A protein surface that mixes charged, polar and nonpolar groups asks two things of a binder: to cover the greasy side chains closely, and to replace the hydrogen bonds that polar groups lose when water is displaced. Here a nanobody (VHH) faces such a surface on a target known simply as cytoplasmic protein. All structures and effects described are a model's predictions, plausible but untested by experiment.

The target, possibly one domain of the protein: MAGYIALLRGINVGKKNRIKMVDLKQLFVNMGFGEVQTYIQSGNVLFKSNEDEEPLRKKIELGFETAFGIEVSVVLRTAEELEWIIQDCPYTKEVVAEADLSSEGESLYVVLLIHAPSQEKIELLDTYTTESDEYRIEGRNVYLLFRHGIRNSRLADNLAKLGVPATVRNWKTINKLGMLAKDI

The starting nanobody: EVQLVESGGGVVQPGGSLRLSCAASGFDLKDLAMSWVRQAPGKGPEWVSAISEDGGETYYADSVKGRFTISRDNSKNTLYLQMNSLRPEDTALYYCAKDHEMFPENGPDISSQGTLVTVSS

Backbone model:
Amino acid sequence: MAGYIALLRGINVGKKNRIKMVDLKQLFVNMGFGEVQTYIQSGNVLFKSNEDEEPLRKKIELGFETAFGIEVSVVLRTAEELEWIIQDCPYTKEVVAEADLSSEGESLYVVLLIHAPSQEKIELLDTYTTESDEYRIEGRNVYLLFRHGIRNSRLADNLAKLGVPATVRNWKTINKLGMLAKDI
Amino acid sequence: EVQLVESGGGVVQPGGSLRLSCAASGFDLKDLAMSWVRQAPGKGPEWVSAISEDGGETYYADSVKGRFTISRDNSKNTLYLQMNSLRPEDTALYYCAKDHEMFPENGPDISSQGTLVTVSS
């Protein structure tokens, strides 16, 4: 049994795709997964399974659509992969702390993609970087650093141009999920 | 430079109408879902309405449903809120905001001064 984190895209954003966390938890329990735990309204679900990632992702996407009538993208990471994402962060704590101050909030985010983007799409994304908005790609994970927040960022606005289903979590959430995943 | 500028607020009697506009510059409105958020005096922000990138889906808070209509004209890079049958409780500072679905932990991004709507007799 491997520990997994499912990261759902686009649920509970304003009034769109409203899903109660108790119902989301029950869905995963009904699919037969062990030790199901949800974390915050943004759609993070920790669970255990011995299934491989690709069939597991498709099973969850189908189950979600059947239960809620909503098509959503699901991104999966194992507890081990999440630990690597945290350990391999290319930005130092000092750089992030400075960026947090200038952003007046969270500056570091991780884009979690279902597979690595093509080089063509990476080159397109480069056109949106600035001195204050930068990224580093590590396989199918993209670290984003915003020195002035996301609200005025062309980089943040254009992440979908990577052309791969993905969702984003801030660094605080990534670390909290890493801590929770160690307990399963 | 990225900006969102609201206009069209004013003073109106109960039952009246106003049309708010939000002009976007420095980014393409068509790339993002958008929201209207309002803040009444002494209260926290209240989400009012949202619209998808292509305008195909619209959403409303229960308090405004049937009275307010959100729309967008992506060719003019502009978001609108038509407000009919206005009530005193609609008095608020109204903001438009980016509603970036890829960042589910972030609410609508309020980065503007807003436009004031006052409904009083």
């Amino acid at each position: 049994m491997a520990g997994y984190i499912a990261l759902l895209r686009g649920i509970n954003v304003g009034k769109k795709n409203r899903i109660k966390m108790v119902d989301l938890k029950q869905l995963f329990v009904n699919m037969g997964f062990g030790e199901v735990q949800t974390y915050i309204q943004s759609g993070n679900v920790l669970f255990k399974s011995n299934e491989d990632e690709e069939p597991l992702r498709k099973k969850i996407e189908l189950g979600f659509e059947t239960a809620f009538g909503i098509e959503v993208s699901v991104v999966l990471r194992t507890a081990e992969e999440l630990e690597w994402i945290i350990q391999d962060c290319p930005y130092t704590k000092e750089v992030v702390a400075e960026a947090d101050l200038s952003s007046e909030g969270e500056s570091l985010y991780v884009v979690l993609l279902i597979h690595a983007p093509s080089q063509e799409k990476i080159e397109l994304l480069d056109t949106y970087t600035t001195e204050s908005d930068e990224y580093r790609i590590e396989g199918r994970n993209v670290y984003l650093l915003f020195r002035h927040g996301i609200r005025n960022s062309r980089l943040a606005d254009n992440l979908a141009k990577l052309g791969v289903p993905a969702t984003v979590r801030n660094w605080k959430t990534i670390n909290k999920l890493g801590m929770l995943a160690k307990d399963i | 430079e990225v900006q969102l500028v609201e206009s069209g607020g004013g003073v109106v009697q109960p039952g009246g109408s106003l049309r708010l506009s939000c002009a976007a510059s420095g980014f393409d409105l068509k790339d993002l879902a958008m929201s209207w958020v309002r803040q009444a005096p002494g209260k926290g922000p209240e989400w009012v309405s949202a619209i998808s990138e292509d305008g195909g889906e619209t959403y409303y808070a229960d308090s405004v449903k049937g009275r307010f209509t959100i729309s967008r004209d992506n060719s003019k890079n502009t978001l609108y809120l038509q407000m009919n049958s206005l009530r005193p409780e609609d008095t608020a500072l109204y903001y438009c905001a980016k509603d970036h679905e890829m960042f589910p932990e972030n609410g609508p991004d309020i980065s503007s001064q807003g436009t004031l709507v006052t409904v009083s007799s």

Numbering is sequential along each chain, not by an antibody scheme. Each design places one mutation in the current lead, the best nanobody so far, and is compared with it.

E105A is predicted to bind worse than the start. The binder's Glu105 lies against the target's Arg169 and hydrogen-bonds to Thr173 and to both the backbone and side chain of Asn170. Alanine's methyl group can make none of these bonds, and the design has no reliable bound structure.

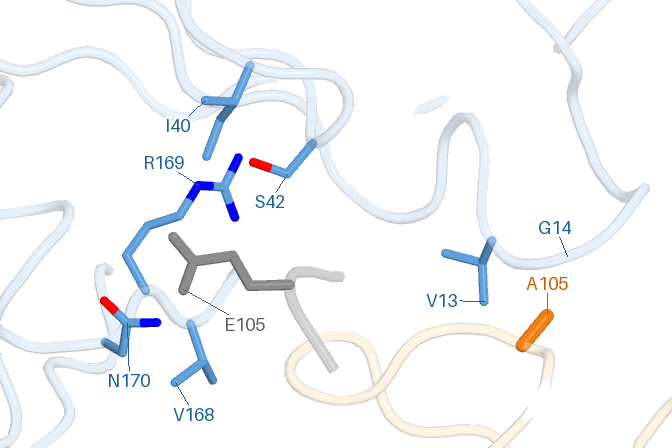
E105A overlaid on the earlier pose, with the old side chain gray, the new one orange, and target residues including Arg169 and Asn170 blue. These views use one predicted model apiece and draw its polar contacts as dashes; only those that persist from model to model count as bonds in the text.

E105Q ranks far worse. Glutamine keeps the length of glutamate but loses the charge and turns one hydrogen-bond acceptor into a donor. Its placement is uncertain, but the result suggests that the site by the target's Arg169, Asn170 and Thr173 prefers a carboxylate.

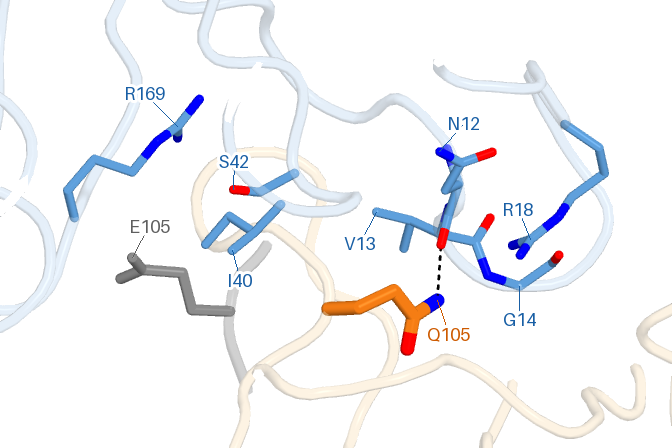
E105Q, with target residues including Ile40, Ser42 and Arg169.

M102L leaves predicted binding about the same. The binder's Met102 touches the target's Leu159, Ala166 and Val168, and shares a main-chain hydrogen bond with Val168. Leucine keeps that bond and trades packing against Val168 for Arg9 and Ala160, while the binder's Gly26 gains a backbone hydrogen bond to the target's Arg154. The exchange appears even, and methionine stays.

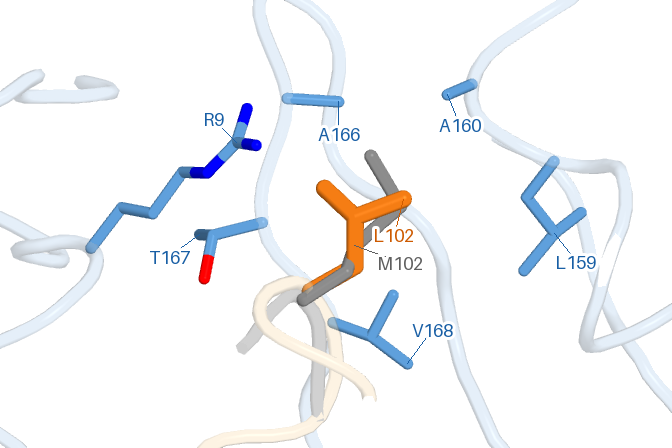
M102L among target residues Arg9, Leu159, Ala160, Ala166 and Val168.

D99L is computed to be unfavorable. The binder's Asp99 only grazes the target's Val13 and Lys16, and the leucine design cannot be placed with confidence, so contacts explain little. Losing a negative charge near that lysine may contribute.

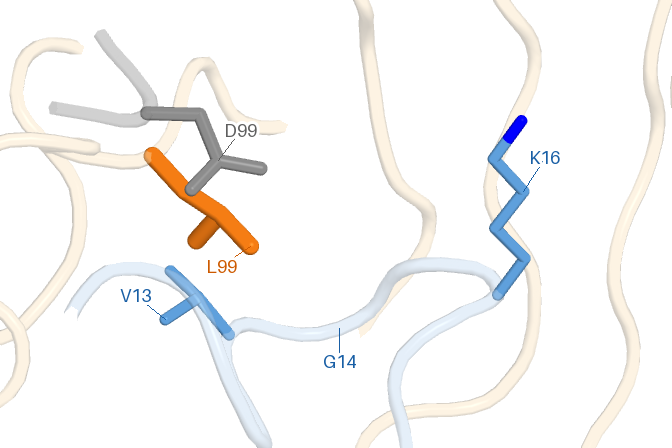
D99L beside the target's Val13, Gly14 and Lys16.

With D109Q, predicted binding is stronger. The binder's Asp109 rests against Arg151 in a target loop, whereas the longer glutamine also reaches the neighboring Ile150. In addition, the binder's Ser111 gains a hydrogen bond to the target's Asn152. Fuller coverage of this loop probably outweighs the lost charge, and the design becomes the current lead.

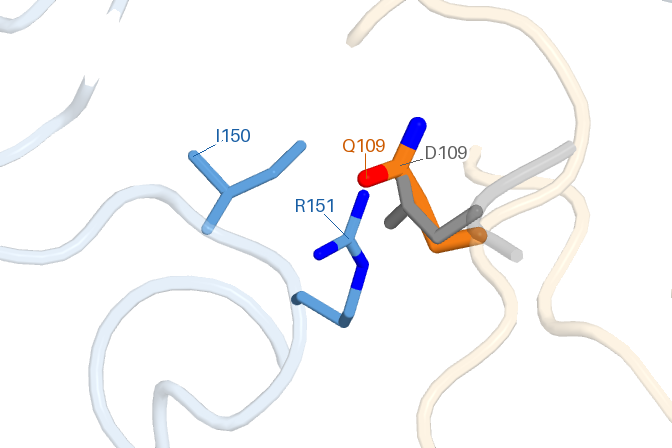
D109Q with the target's Ile150 and Arg151.

K98D, made on this new lead, is predicted to bind far worse. The binder's Lys98 forms a salt bridge with Asp157 on a target helix and a hydrogen bond to the backbone of the target's Arg151. No dependable pose emerges for aspartate, which would presumably forfeit both and bring like charges together.

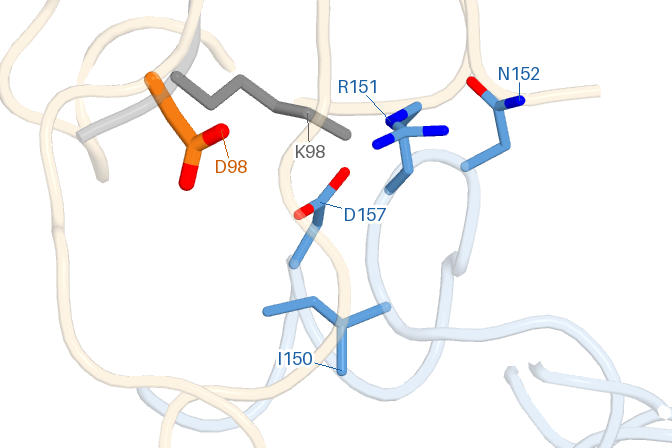
K98D overlaid on the earlier pose, with the target's Ile150, Arg151, Asn152 and Asp157.

E105F ranks far below the current lead. A phenyl ring offers nonpolar surface but cannot replace glutamate's hydrogen bonds to the target's Asn170 and Thr173. That is the likely cost, although the bound arrangement is unresolved.

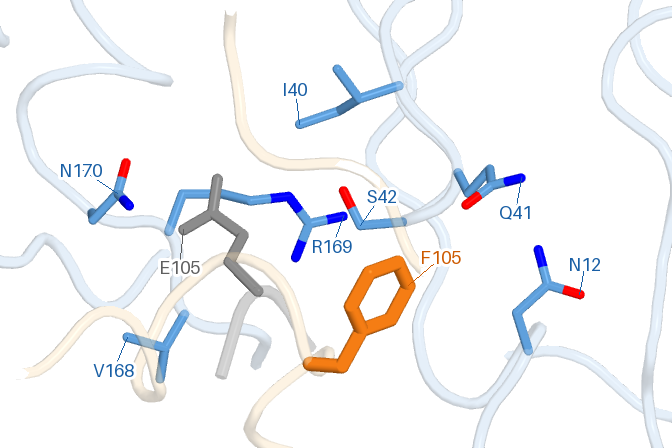
E105F near target residues Ile40, Ser42, Arg169 and Asn170.

For E105Y, predicted binding is much weaker, again without a trustworthy pose. Tyrosine's hydroxyl can form hydrogen bonds, but one neutral group at the tip of a rigid ring seems a poor substitute for a carboxylate with several partners.

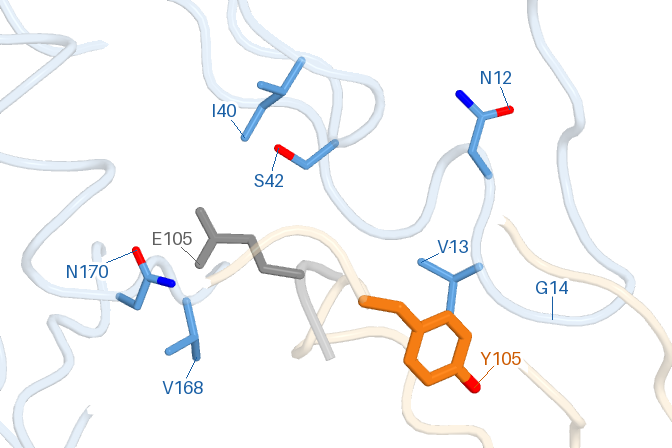
E105Y with target residues including Ser42, Val168 and Asn170.

D31Y ranks about level with the current lead and is not kept. The binder's Asp31 makes a salt bridge with the target's Lys161, while tyrosine lies against that lysine and the adjacent Ala160. The new packing apparently compensates for the ion pair.

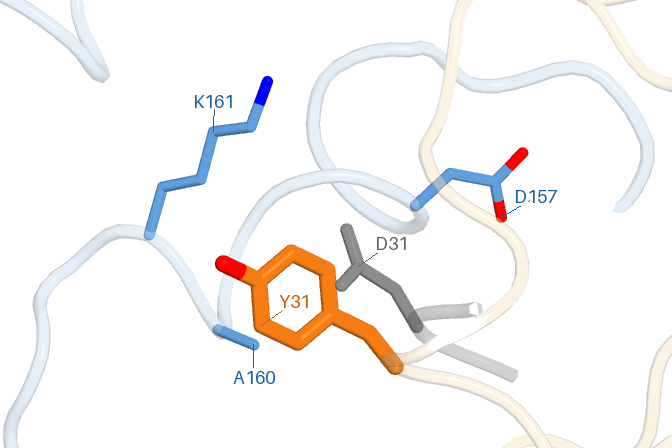
D31Y beside the target's Asp157, Ala160 and Lys161.

F103V is computed to be strongly unfavorable. The binder's Phe103 occupies a hydrophobic pocket lined by the target's Tyr109, Leu144, Phe146, Ile150, Ala156, Leu159 and Val168. Valine is also nonpolar, but is probably too short to fill the space, and the model finds no convincing complex.

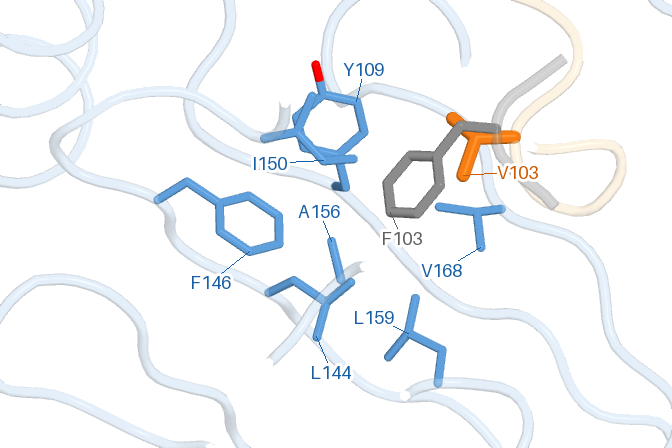
F103V amid target residues including Tyr109, Phe146, Ile150, Leu159 and Val168.

E105D is predicted to bind much worse. Aspartate retains the charge and the hydrogen bonds to the target's Asn170 and Thr173, and even adds one to Ser42, but loses glutamate's packing against Arg169 and Thr173. These changes hardly account for so large a drop. The shorter side chain may reach its partners only with poorer geometry, which would mean that length matters as well as charge.

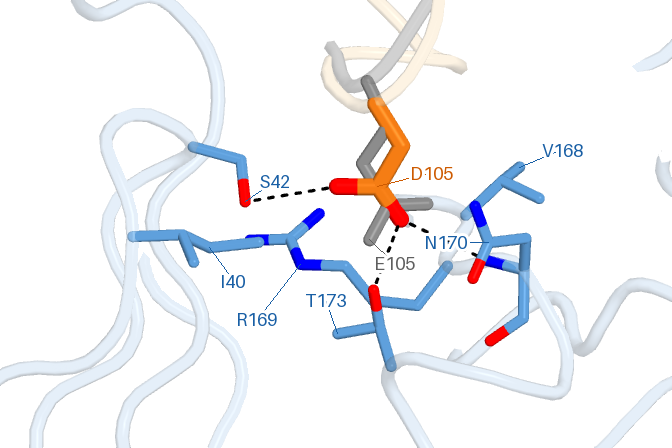
E105D with the target's Ser42, Arg169, Asn170 and Thr173.

E105I ranks far worse than the current lead. Branched and nonpolar, isoleucine has nothing to offer the target's hydrogen-bond donors at Asn170 and Thr173. Its pose is uncertain, but the outcome fits a need for both the charge and the reach of glutamate.

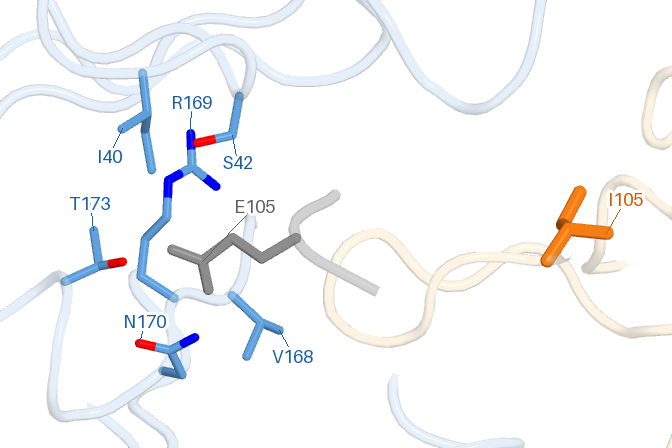
E105I overlaid on the earlier pose, near the target's Arg169, Asn170 and Thr173.

E101D is computed to be roughly neutral, so glutamate remains. The binder's Glu101 pairs with the target's Lys16, and aspartate forms a salt bridge with the target's Arg9 instead. Shortening this acid may be tolerated because another positive partner is within reach.

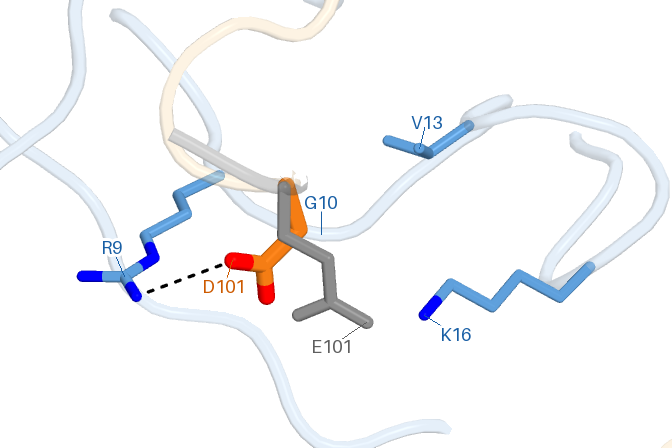
E101D with the target's Arg9, Gly10, Val13 and Lys16.

D54N ranks better and joins D109Q in the current lead. Neither aspartate nor asparagine at this binder position makes lasting contact with the target. Removing the charge might influence the nanobody's own loop, but the contacts do not explain the gain.

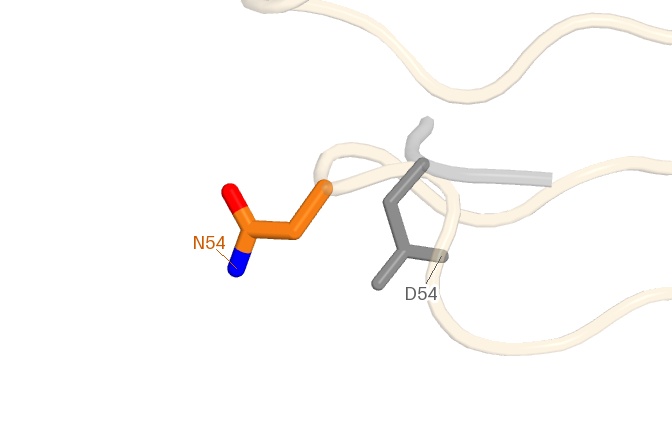
D54N, with no target residue close enough to be drawn.

M34E is predicted to bind better and is carried forward too. Binder residue 34 has no persistent target partner before or after the mutation. It usually points into a nanobody's core, where a charge can destabilize the fold, so this unexplained gain is a weak basis for a general rule.

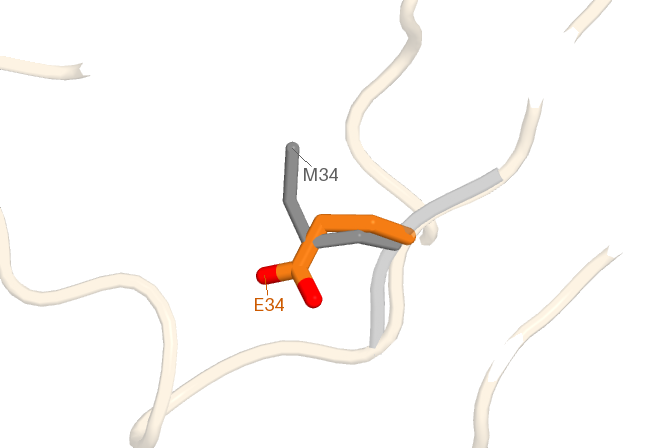
M34E, with no target residue near enough to appear.

M102W makes predicted binding weaker. In the current lead, Met102 touches the target's Arg9, Leu159, Thr167 and Val168, with backbone hydrogen bonds to the latter two. Tryptophan keeps the Val168 bond and adds contact with Ala160 and Ala166, but loses Thr167 altogether. Elsewhere, the binder's Val2 and Glu101 newly touch the target's Asp157 and Gly10, respectively. Since leucine is tolerated here, the bulky indole may disturb the fit along the target strand.

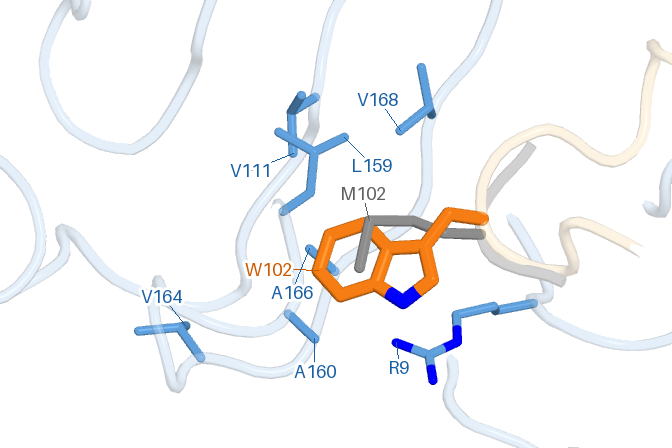
M102W among target residues Arg9, Leu159, Ala160, Ala166 and Val168.

The best design overall is M34E/D54N/D109Q, which ranks far better than the start and has a confidently predicted interface.

Its sequence: EVQLVESGGGVVQPGGSLRLSCAASGFDLKDLAESWVRQAPGKGPEWVSAISENGGETYYADSVKGRFTISRDNSKNTLYLQMNSLRPEDTALYYCAKDHEMFPENGPQISSQGTLVTVSS

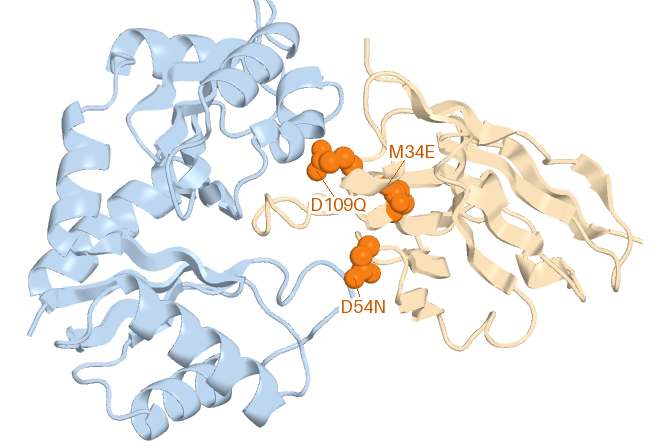
The whole final complex, with the target pale blue, the binder pale orange and the side chains of M34E/D54N/D109Q as orange spheres.

For this target, the predictions favor a binder anchored by three side chains. Lys98 supplies a positive charge for the target's Asp157, Phe103 puts a large nonpolar ring in the hydrophobic pocket, and Glu105 extends a carboxylate to the target's Asn170 and Thr173. Around these, they favor methionine or leucine at binder position 102, aspartate over leucine at 99, and glutamine at 109 against the target's Ile150 and Arg151. The binder's Asn54 and Glu34 are also preferred, for reasons the contacts do not reveal, while position 31 accepts aspartate or tyrosine and 101 accepts either acid. The changes to avoid in the binder are reversing the charge at 98, shrinking the ring at 103 to valine, placing tryptophan at 102, and replacing Glu105, even with its closest chemical relatives.